Engineer: The target is methionine--tRNA ligase from Bacteria candidate phyla, possibly a single domain of it.

Target sequence: MITIEDFQKLDIRIGTIKSAERLEDSKRLLKLTVDFGDETRTILAGISKTVEDPETLVGKQSPFLFNLEPKELAGVTSEGMMLCASSDDAPVMLSPVTEVKPGSQIS

Starting nanobody, numbered sequentially along the chain: DVQLVESGGGLVHPGGSLRLSCAASGRTDRVLIMGWFRQAPGKDREFVAAITRGGRVTYYADSVQGRFTISRDNDKNSVYLQMNSLKPEDTAVYYCAAERFFFFIDFAGELDYWGRGTQVTVSS

This is the structural model for those sequences.
């Protein structure tokens, strides 16, 4: 069990994907440029094998953990984490039912 | 509360084959990825191969692509690594590993559960 104080440690925001590209050194990660309104971040997401054309992601919104410690993966610094539903074979993207402002807080 | 037990290691000549097995028991319902890492003496542990719970998605290190095949048998809660065209540089302790989440999925970090390892030796 966690407390509400534990949940309040998470900063989860909706970001709008501005670009997506495959990485030469990873067959699993996409390099996303994500708009959060006041800033844009690079975030790596493990959805490469489930996305036939990364350009189809441009303009889509998803929830991101915004206050995750940055991590270098495949030679790129990732400044957050895309939140996905886990299936048996892939992470599955989530989106708001109705479009929101980039950077909108999730609670 | 997930236990992983490897078997199938041994001594083989270059060009030979081995099949490693990893049997999982305990709270396996939440395990989303299983796979293999290896560690040679004096070297860092490195990723070898992984397979999703559904069995439809596999991952391989470049050094083993085309030579090794990972598979799973859900009825036995087991994952297998068929290693063909073995080379002396494949000599290592091979560890079975499992993870409950799709976090940081390049397999560079610590996974949740690890086996004790099984030795594979390819004599040159």
């Amino acid at each position: 069990m966690i407390t509400i104080e534990d949940f309040q440690k998470l900063d989860i925001r909706i970001g709008t994907i501005k670009s997506a590209e495959r990485l030469e050194d990873s067959k699993r990660l996409l390099k996303l440029t994500v708009d959060f309104g006041d800033e844009t971040r690079t975030i790596l997401a493990g959805i490469s094998k489930t996305v036939e054309d990364p350009e189809t992601l441009v303009g889509k919104q998803s929830p991101f953990l915004f206050n995750l410690e940055p991590k270098e993966l495949a030679g790129v610094t990732s400044e957050g984490m895309m939140l996905c539903a886990s299936s048996d074979d892939a992470p599955v993207m989530l989106s708001p039912v109705t479009e929101v402002k980039p950077g909108s807080q999730i609670s | 509360d997930v236990q992983l037990v490897e078997s199938g290691g041994g001594l083989v000549h270059p060009g030979g084959s081995l099949r490693l097995s990893c049997a999982a028991s305990g709270r396996t319902d939440r395990v989303l990825i299983m796979g293999w890492f290896r560690q040679a003496p004096g070297k860092d542990r490195e990723f070898v191969a992984a397979i999703t719970r559904g069995g439809r998605v596999t991952y391989y290190a470049d050094s083993v692509q085309g030579r090794f095949t990972i598979s799973r048998d859900n009825d036995k809660n087991s994952v297998y690594l068929q290693m063909n065209s073995l080379k002396p540089e494949d000599t290592a302790v091979y560890y079975c590993a499992a993870e409950r989440f799709f976090f940081f999925i390049d397999f560079a970090g610590e996974l949740d559960y690890w086996g004790r390892g099984t030795q594979v030796t390819v004599s040159s």

Analyst: All structures and outcomes here are computed rather than measured, with each mutation's effect inferred from a predicted interface.

Engineer: What happens when the binder's phenylalanine 102 goes to leucine?

Analyst: The modelled interface holds level, so the parent, our best design so far, stays. In CDR3, Phe102 rests against the target's Ser86, Asp89, Ala90 and Pro91. The smaller leucine keeps only Pro91 but adds a backbone hydrogen bond to the target's Arg28, which may offset the lost packing.

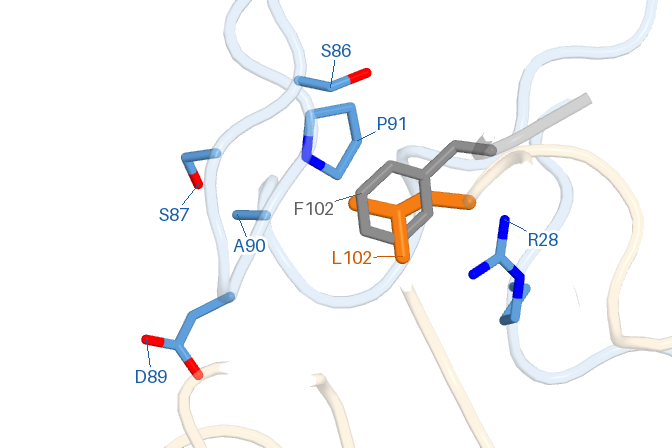
Phenylalanine 102 to leucine near target Arg28, Ser86 and Asp89 to Pro91, with the old side chain gray, the new one orange and target residues blue. Dashes in these pictures mark polar contacts in a single prediction; the text follows the consensus of the predictions, so the two can differ.

Engineer: How about leucine 32 to arginine with arginine 53 to lysine?

Analyst: There is no real change, and neither is kept. Leu32 in CDR1 grazes the target's Ser86 to Asp88, whereas arginine packs against Ser86. In CDR2, Lys53 preserves the backbone-to-backbone hydrogen bond with Asp88 but loses the salt bridge.

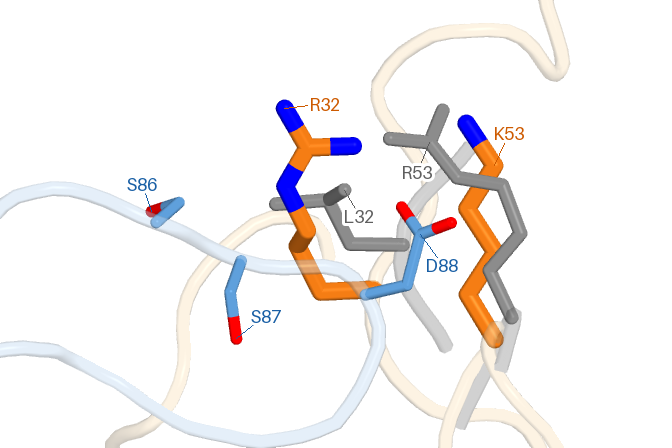
Leucine 32 to arginine and arginine 53 to lysine, beside target Ser86, Ser87 and Asp88.

Engineer: And glycine 55 to leucine?

Analyst: The modelled interface deteriorates sharply, and the mutation is dropped. The backbone of Gly55 in CDR2 hydrogen-bonds to the target's Asp89, while the leucine variant has no reliable placement. Glycine permits backbone angles that other residues find costly, so this loop may depend on it.

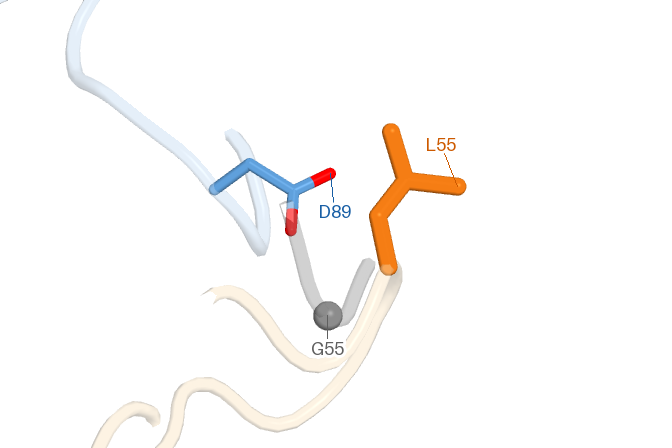
Glycine 55 to leucine, with target Asp89.

Engineer: What does phenylalanine 104 to arginine do?

Analyst: It leaves the modelled interface much as it was, so the parent stands. Phe104 in CDR3 has no consistent contact to lose, and arginine only brushes the target's Arg28.

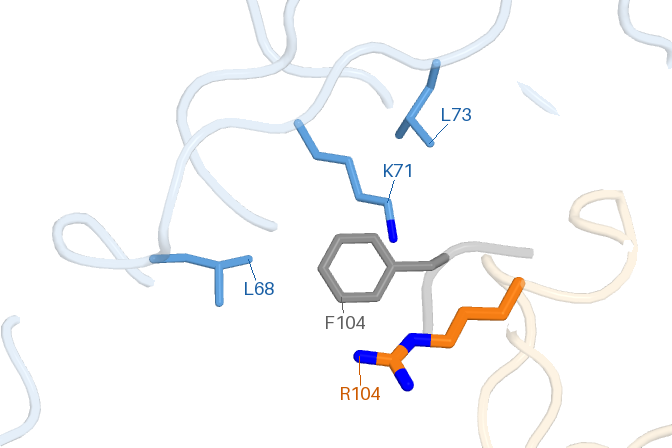
Phenylalanine 104 to arginine, with target Leu68, Lys71 and Leu73.

Engineer: Suppose isoleucine 105 goes to valine.

Analyst: Again the modelled interface is steady, and the parent stays. Ile105 in CDR3 packs against the target's Arg28 and Leu29 and makes a backbone hydrogen bond to Arg28. The shorter valine merely skims Arg28, so the contacts don't explain why nothing is lost overall.

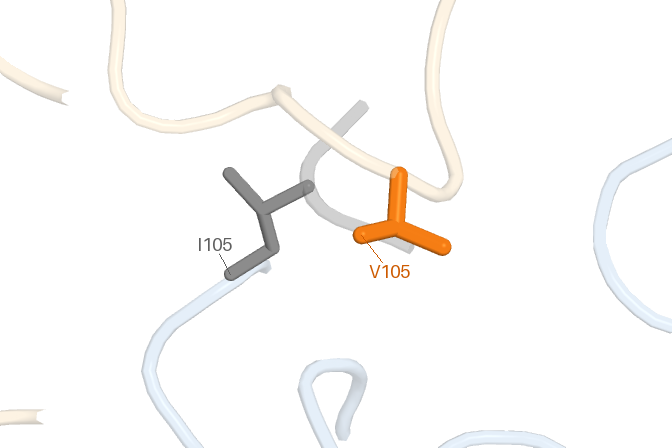
Isoleucine 105 to valine, with the old binder laid onto the new pose and no target residue near enough to draw.

Engineer: What about arginine 53 to lysine alone?

Analyst: The result is level, and it isn't kept. Lysine trades the salt bridge with the target's Asp88 for simple packing, while the backbone hydrogen bond survives. That suggests the salt bridge is dispensable.

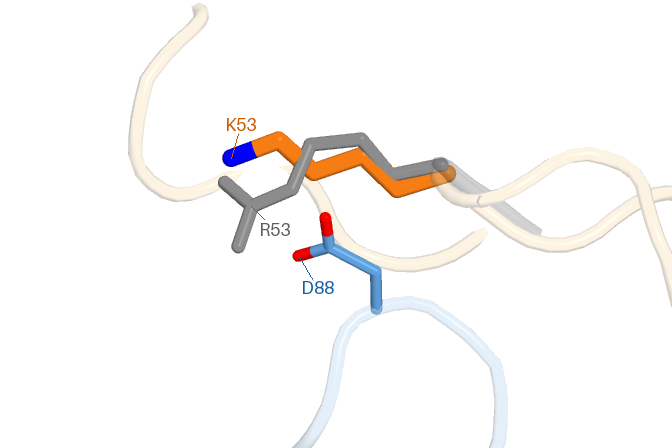
Arginine 53 to lysine, beside target Asp88.

Engineer: How does a round with glycine 54 to tyrosine and aspartate 106 to asparagine go?

Analyst: The modelled interface deteriorates, and both are discarded. In the parent, Gly54's backbone hydrogen-bonds to the target's Asp88 and Asp89, while Asp106 in CDR3 hydrogen-bonds to Ser26 and touches Leu29. The variant's position is too uncertain to read new contacts. A ring could crowd CDR2, or the lost charge could matter, and this round can't separate them.

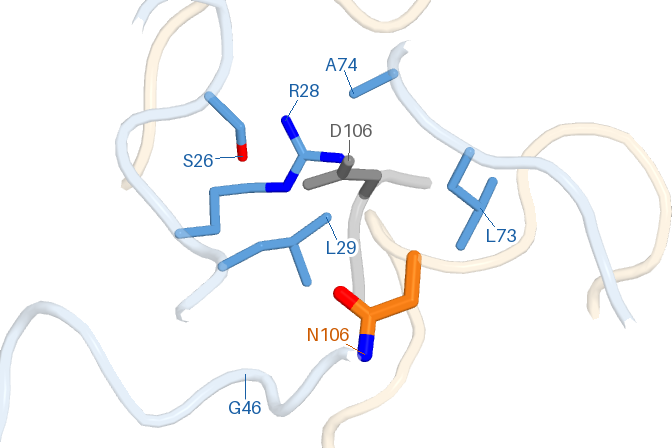
Aspartate 106 to asparagine, with target residues including Ser26, Arg28 and Leu29.

Engineer: And valine 57 to threonine?

Analyst: The modelled interface scarcely moves, so the parent remains. Val57 in CDR2 leans on the target's Asp89. Threonine, similar in shape but polar, hydrogen-bonds to that residue's backbone and packs against Lys49. The binder's Gly54 and Asp106 lose hydrogen bonds to Asp89 and Ser26 respectively, perhaps cancelling the gain.

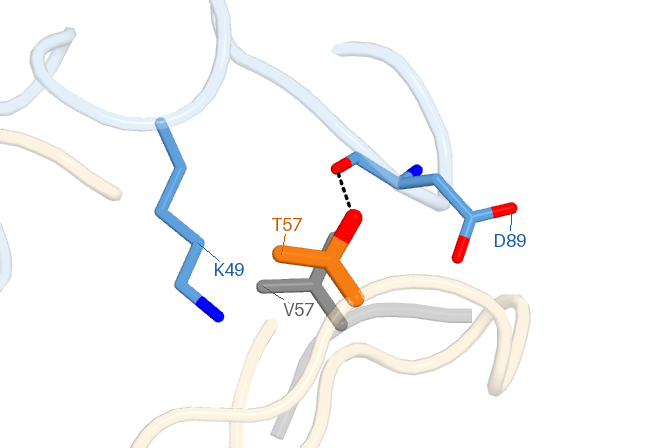
Valine 57 to threonine, with target Lys49 and Asp89.

Engineer: What comes of phenylalanine 104 to methionine?

Analyst: No appreciable change, and it is left behind. Where the ring has no stable contact, flexible methionine just grazes the target's Arg28 and Lys71, probably too lightly to count.

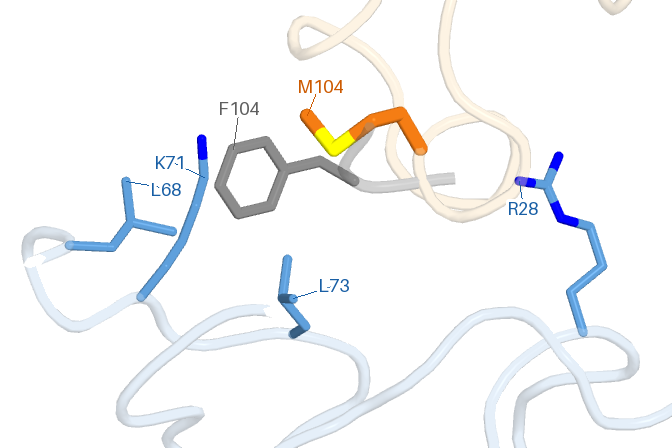
Phenylalanine 104 to methionine, with target Arg28, Leu68, Lys71 and Leu73.

Engineer: Take leucine 32 to isoleucine, together with arginine 53 to lysine.

Analyst: The modelled interface matches the parent's, and neither carries forward. Isoleucine skims the target's Ser86 to Asp88 just as leucine does. Lys53 again loses the Asp88 salt bridge while holding the backbone bond.

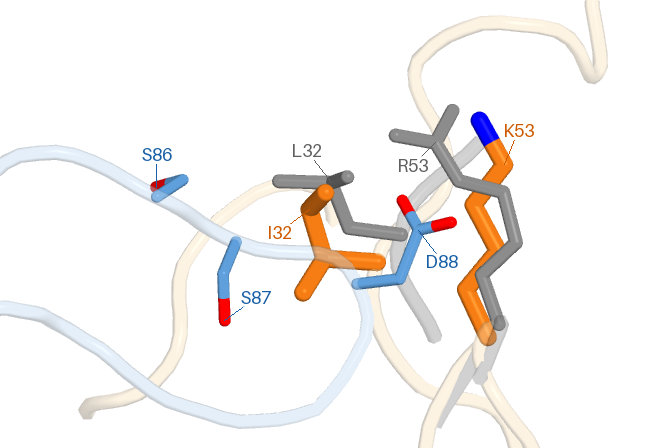
Leucine 32 to isoleucine and arginine 53 to lysine, near target Ser86, Ser87 and Asp88.

Engineer: What about phenylalanine 104 to aspartate?

Analyst: The modelled interface is essentially unchanged, so the parent stays. Aspartate forms a salt bridge with the target's Lys71, where phenylalanine has no lasting partner. An exposed ion pair may barely repay the cost of shedding water. With aromatic, aliphatic, positive and negative side chains faring alike, this position looks tolerant.

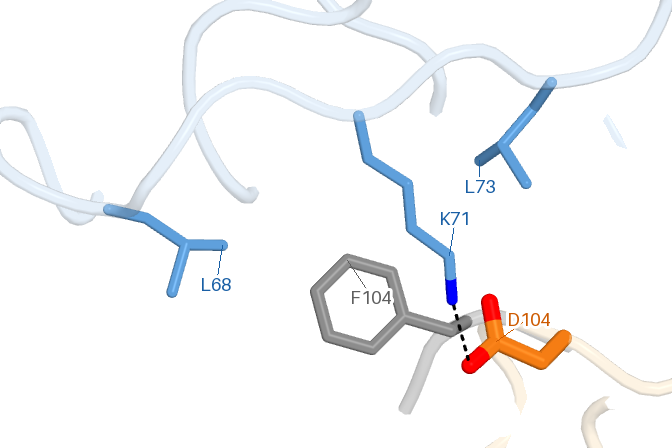
Phenylalanine 104 to aspartate, with target Leu68, Lys71 and Leu73.

Engineer: And tyrosine 59 to aspartate with phenylalanine 103 to glutamine?

Analyst: The modelled interface improves, and this becomes the parent. Tyr59 in CDR2 lies against the target's Arg28 and Lys49. Aspartate forms salt bridges with both and also touches Lys27, placing a negative charge in a positive patch. In CDR3, Gln103 packs against the target's Leu29, where phenylalanine meets Met81. The binder's Ile33 and Phe104 also gain packing on Arg28 and Leu73 respectively. Charge matching is a plausible explanation, but this round can't credit either mutation alone.

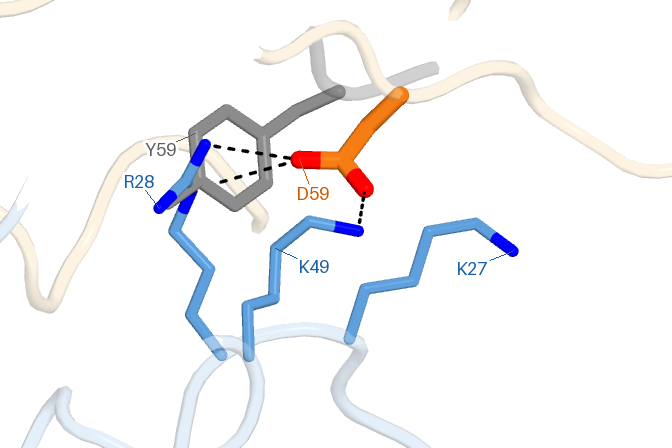
Tyrosine 59 to aspartate, with target Lys27, Arg28 and Lys49.

Engineer: On that parent, what do glycine 54 to tryptophan and phenylalanine 102 to glutamine do?

Analyst: The modelled interface deteriorates severely, and both are dropped. Gly54 normally hydrogen-bonds to the target's Asp88 and Asp89, and Phe102 covers Ser86 and Asp89 to Pro91. The variant has no dependable pose. Both mutations face the same target loop, so either added bulk or lost hydrophobic packing could be responsible.

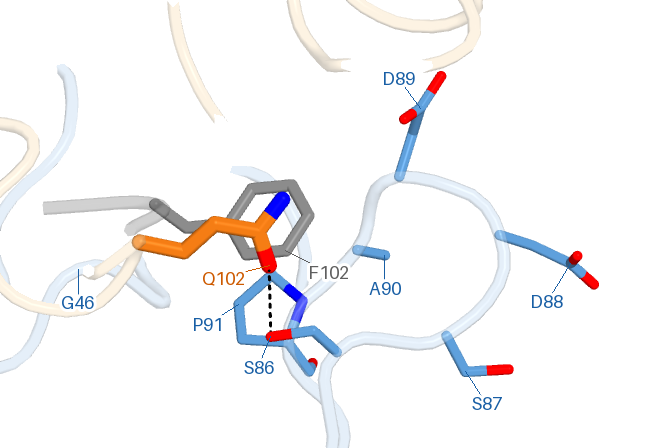
Phenylalanine 102 to glutamine, with target Gly46 and Ser86 to Pro91.

Engineer: How about aspartate 59 to tyrosine plus aspartate 106 to glutamate?

Analyst: This pair makes the modelled interface deteriorate, so the parent stands. Tyrosine packs against the target's Lys27, Arg28 and Lys49 but gives up aspartate's salt bridges. Glu106 keeps the hydrogen bonds to Ser26 and the Lys27 backbone, adding packing on Arg28. The binder's Tyr60 loses its backbone bond to Lys27. The missing charge at 59 may outweigh gains elsewhere, including a salt bridge from the binder's Glu99 to Arg28.

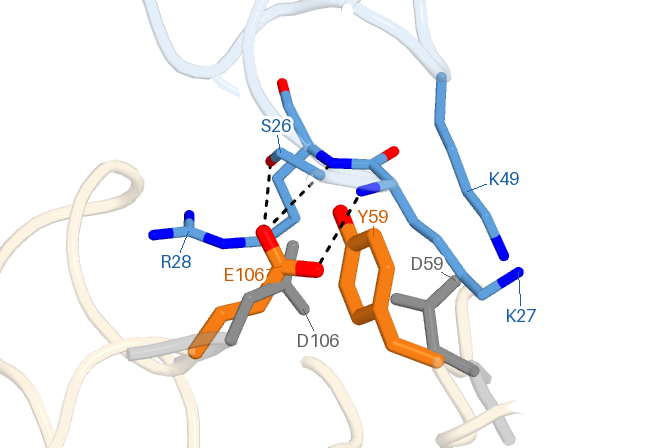
Aspartate 59 to tyrosine and aspartate 106 to glutamate, with target Ser26, Lys27, Arg28 and Lys49.

Engineer: And aspartate 106 to glutamate by itself?

Analyst: Here the modelled interface improves, giving a new parent. Like aspartate, glutamate packs against the target's Ser26 and hydrogen-bonds to it and to the Lys27 backbone. The contacts don't explain the gain, though the extra reach may ease their geometry. This also points to Tyr59 as the liability in the previous round, supporting aspartate there.

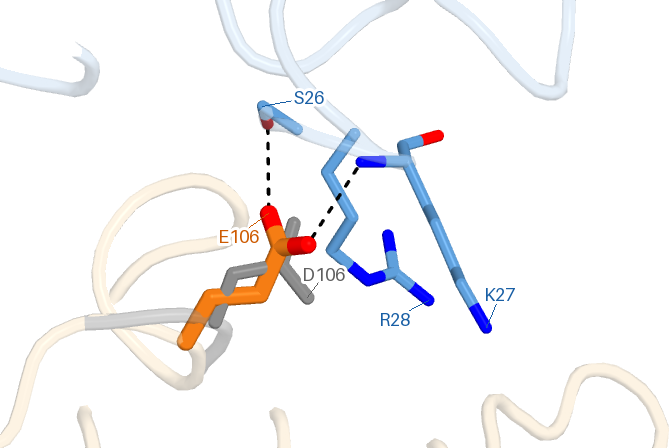
Aspartate 106 to glutamate, with target Ser26, Lys27 and Arg28.

Engineer: What follows from glycine 55 to leucine with aspartate 59 to glutamate?

Analyst: The modelled interface deteriorates markedly, and neither is kept. Leu55 retains the backbone bond to the target's Asp89. Glu59 retains the salt bridges with Arg28 and Lys49 but leaves Lys27, and the binder's Leu32, Ile33 and Val57 lose packing. Leu55 is the likelier cause, given its earlier result alone, so glutamate's own effect is unresolved.

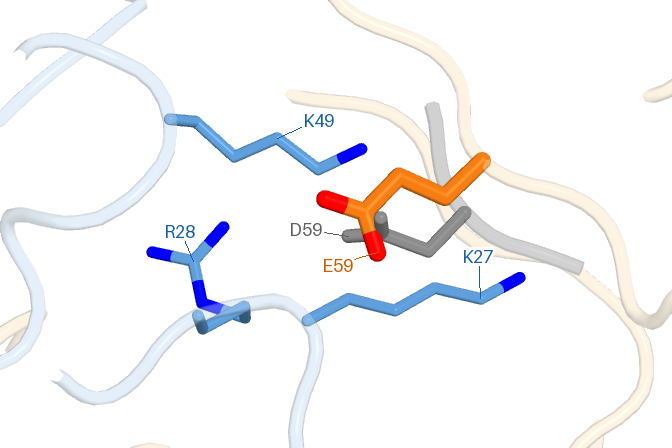
Aspartate 59 to glutamate, with target Lys27, Arg28 and Lys49.

Engineer: What does threonine 58 to tyrosine do?

Analyst: It brings a large deterioration in the modelled interface and is dropped. Thr58 in CDR2 only brushes the target's Lys49, whereas tyrosine packs against Arg28 and Lys49 and makes a backbone hydrogen bond to Lys49. However, the binder's Gly55 and Arg56 lose their backbone bonds to Asp89. The ring may gain its contacts by pulling CDR2 out of position.

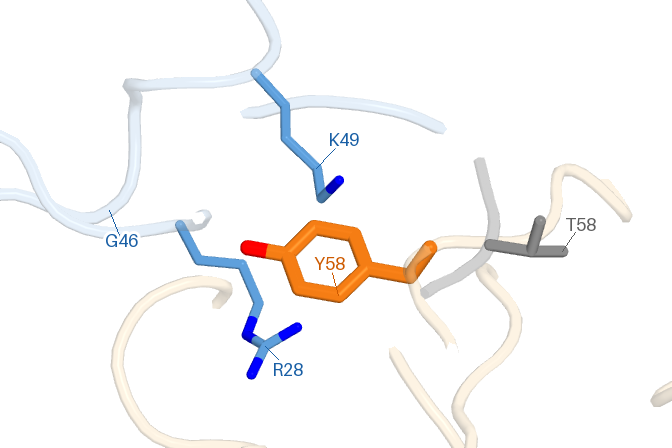
Threonine 58 to tyrosine, with target Arg28, Gly46 and Lys49.

Engineer: Which design is best overall?

Analyst: The one carrying tyrosine 59 to aspartate, phenylalanine 103 to glutamine and aspartate 106 to glutamate. Its modelled interface is confidently placed and greatly improved over the start, though real binding is unknown.

Final sequence: DVQLVESGGGLVHPGGSLRLSCAASGRTDRVLIMGWFRQAPGKDREFVAAITRGGRVTDYADSVQGRFTISRDNDKNSVYLQMNSLKPEDTAVYYCAAERFFQFIEFAGELDYWGRGTQVTVSS

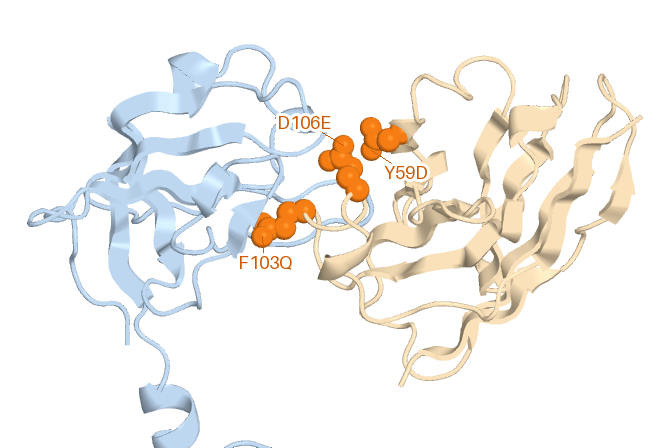
The whole final complex, with the target pale blue, the binder pale orange and side chains that differ from the start as orange spheres.

Engineer: So what does this target want from a binder?

Analyst: The predictions favor matching two oppositely charged patches. The target's acidic Asp88 and Asp89 are held by binder residues Thr52 to Arg56, largely through backbone hydrogen bonds. Keep Gly55, and probably Gly54, although its replacements never come alone. Position 53 accepts arginine or lysine.

Around the target's basic Lys27, Arg28 and Lys49, the predictions favor acidic side chains: aspartate at binder position 59, and glutamate at 106 reaching Ser26 and the Lys27 backbone. The binder's framework Asp62 also pairs with Lys27, and its Glu110 with Lys71.

Hydrophobic packing comes from the binder's Phe102 against Pro91, where leucine also serves, and Phe107 against Leu29, Leu73 and Ala74. Binder positions 32, 57, 104 and 105 tolerate the substitutions tried on the starting design, and Gln103's own contribution is unknown. The predictions argue against bulk at 54, 55 or 58, and against trading the charge at 59 for a ring.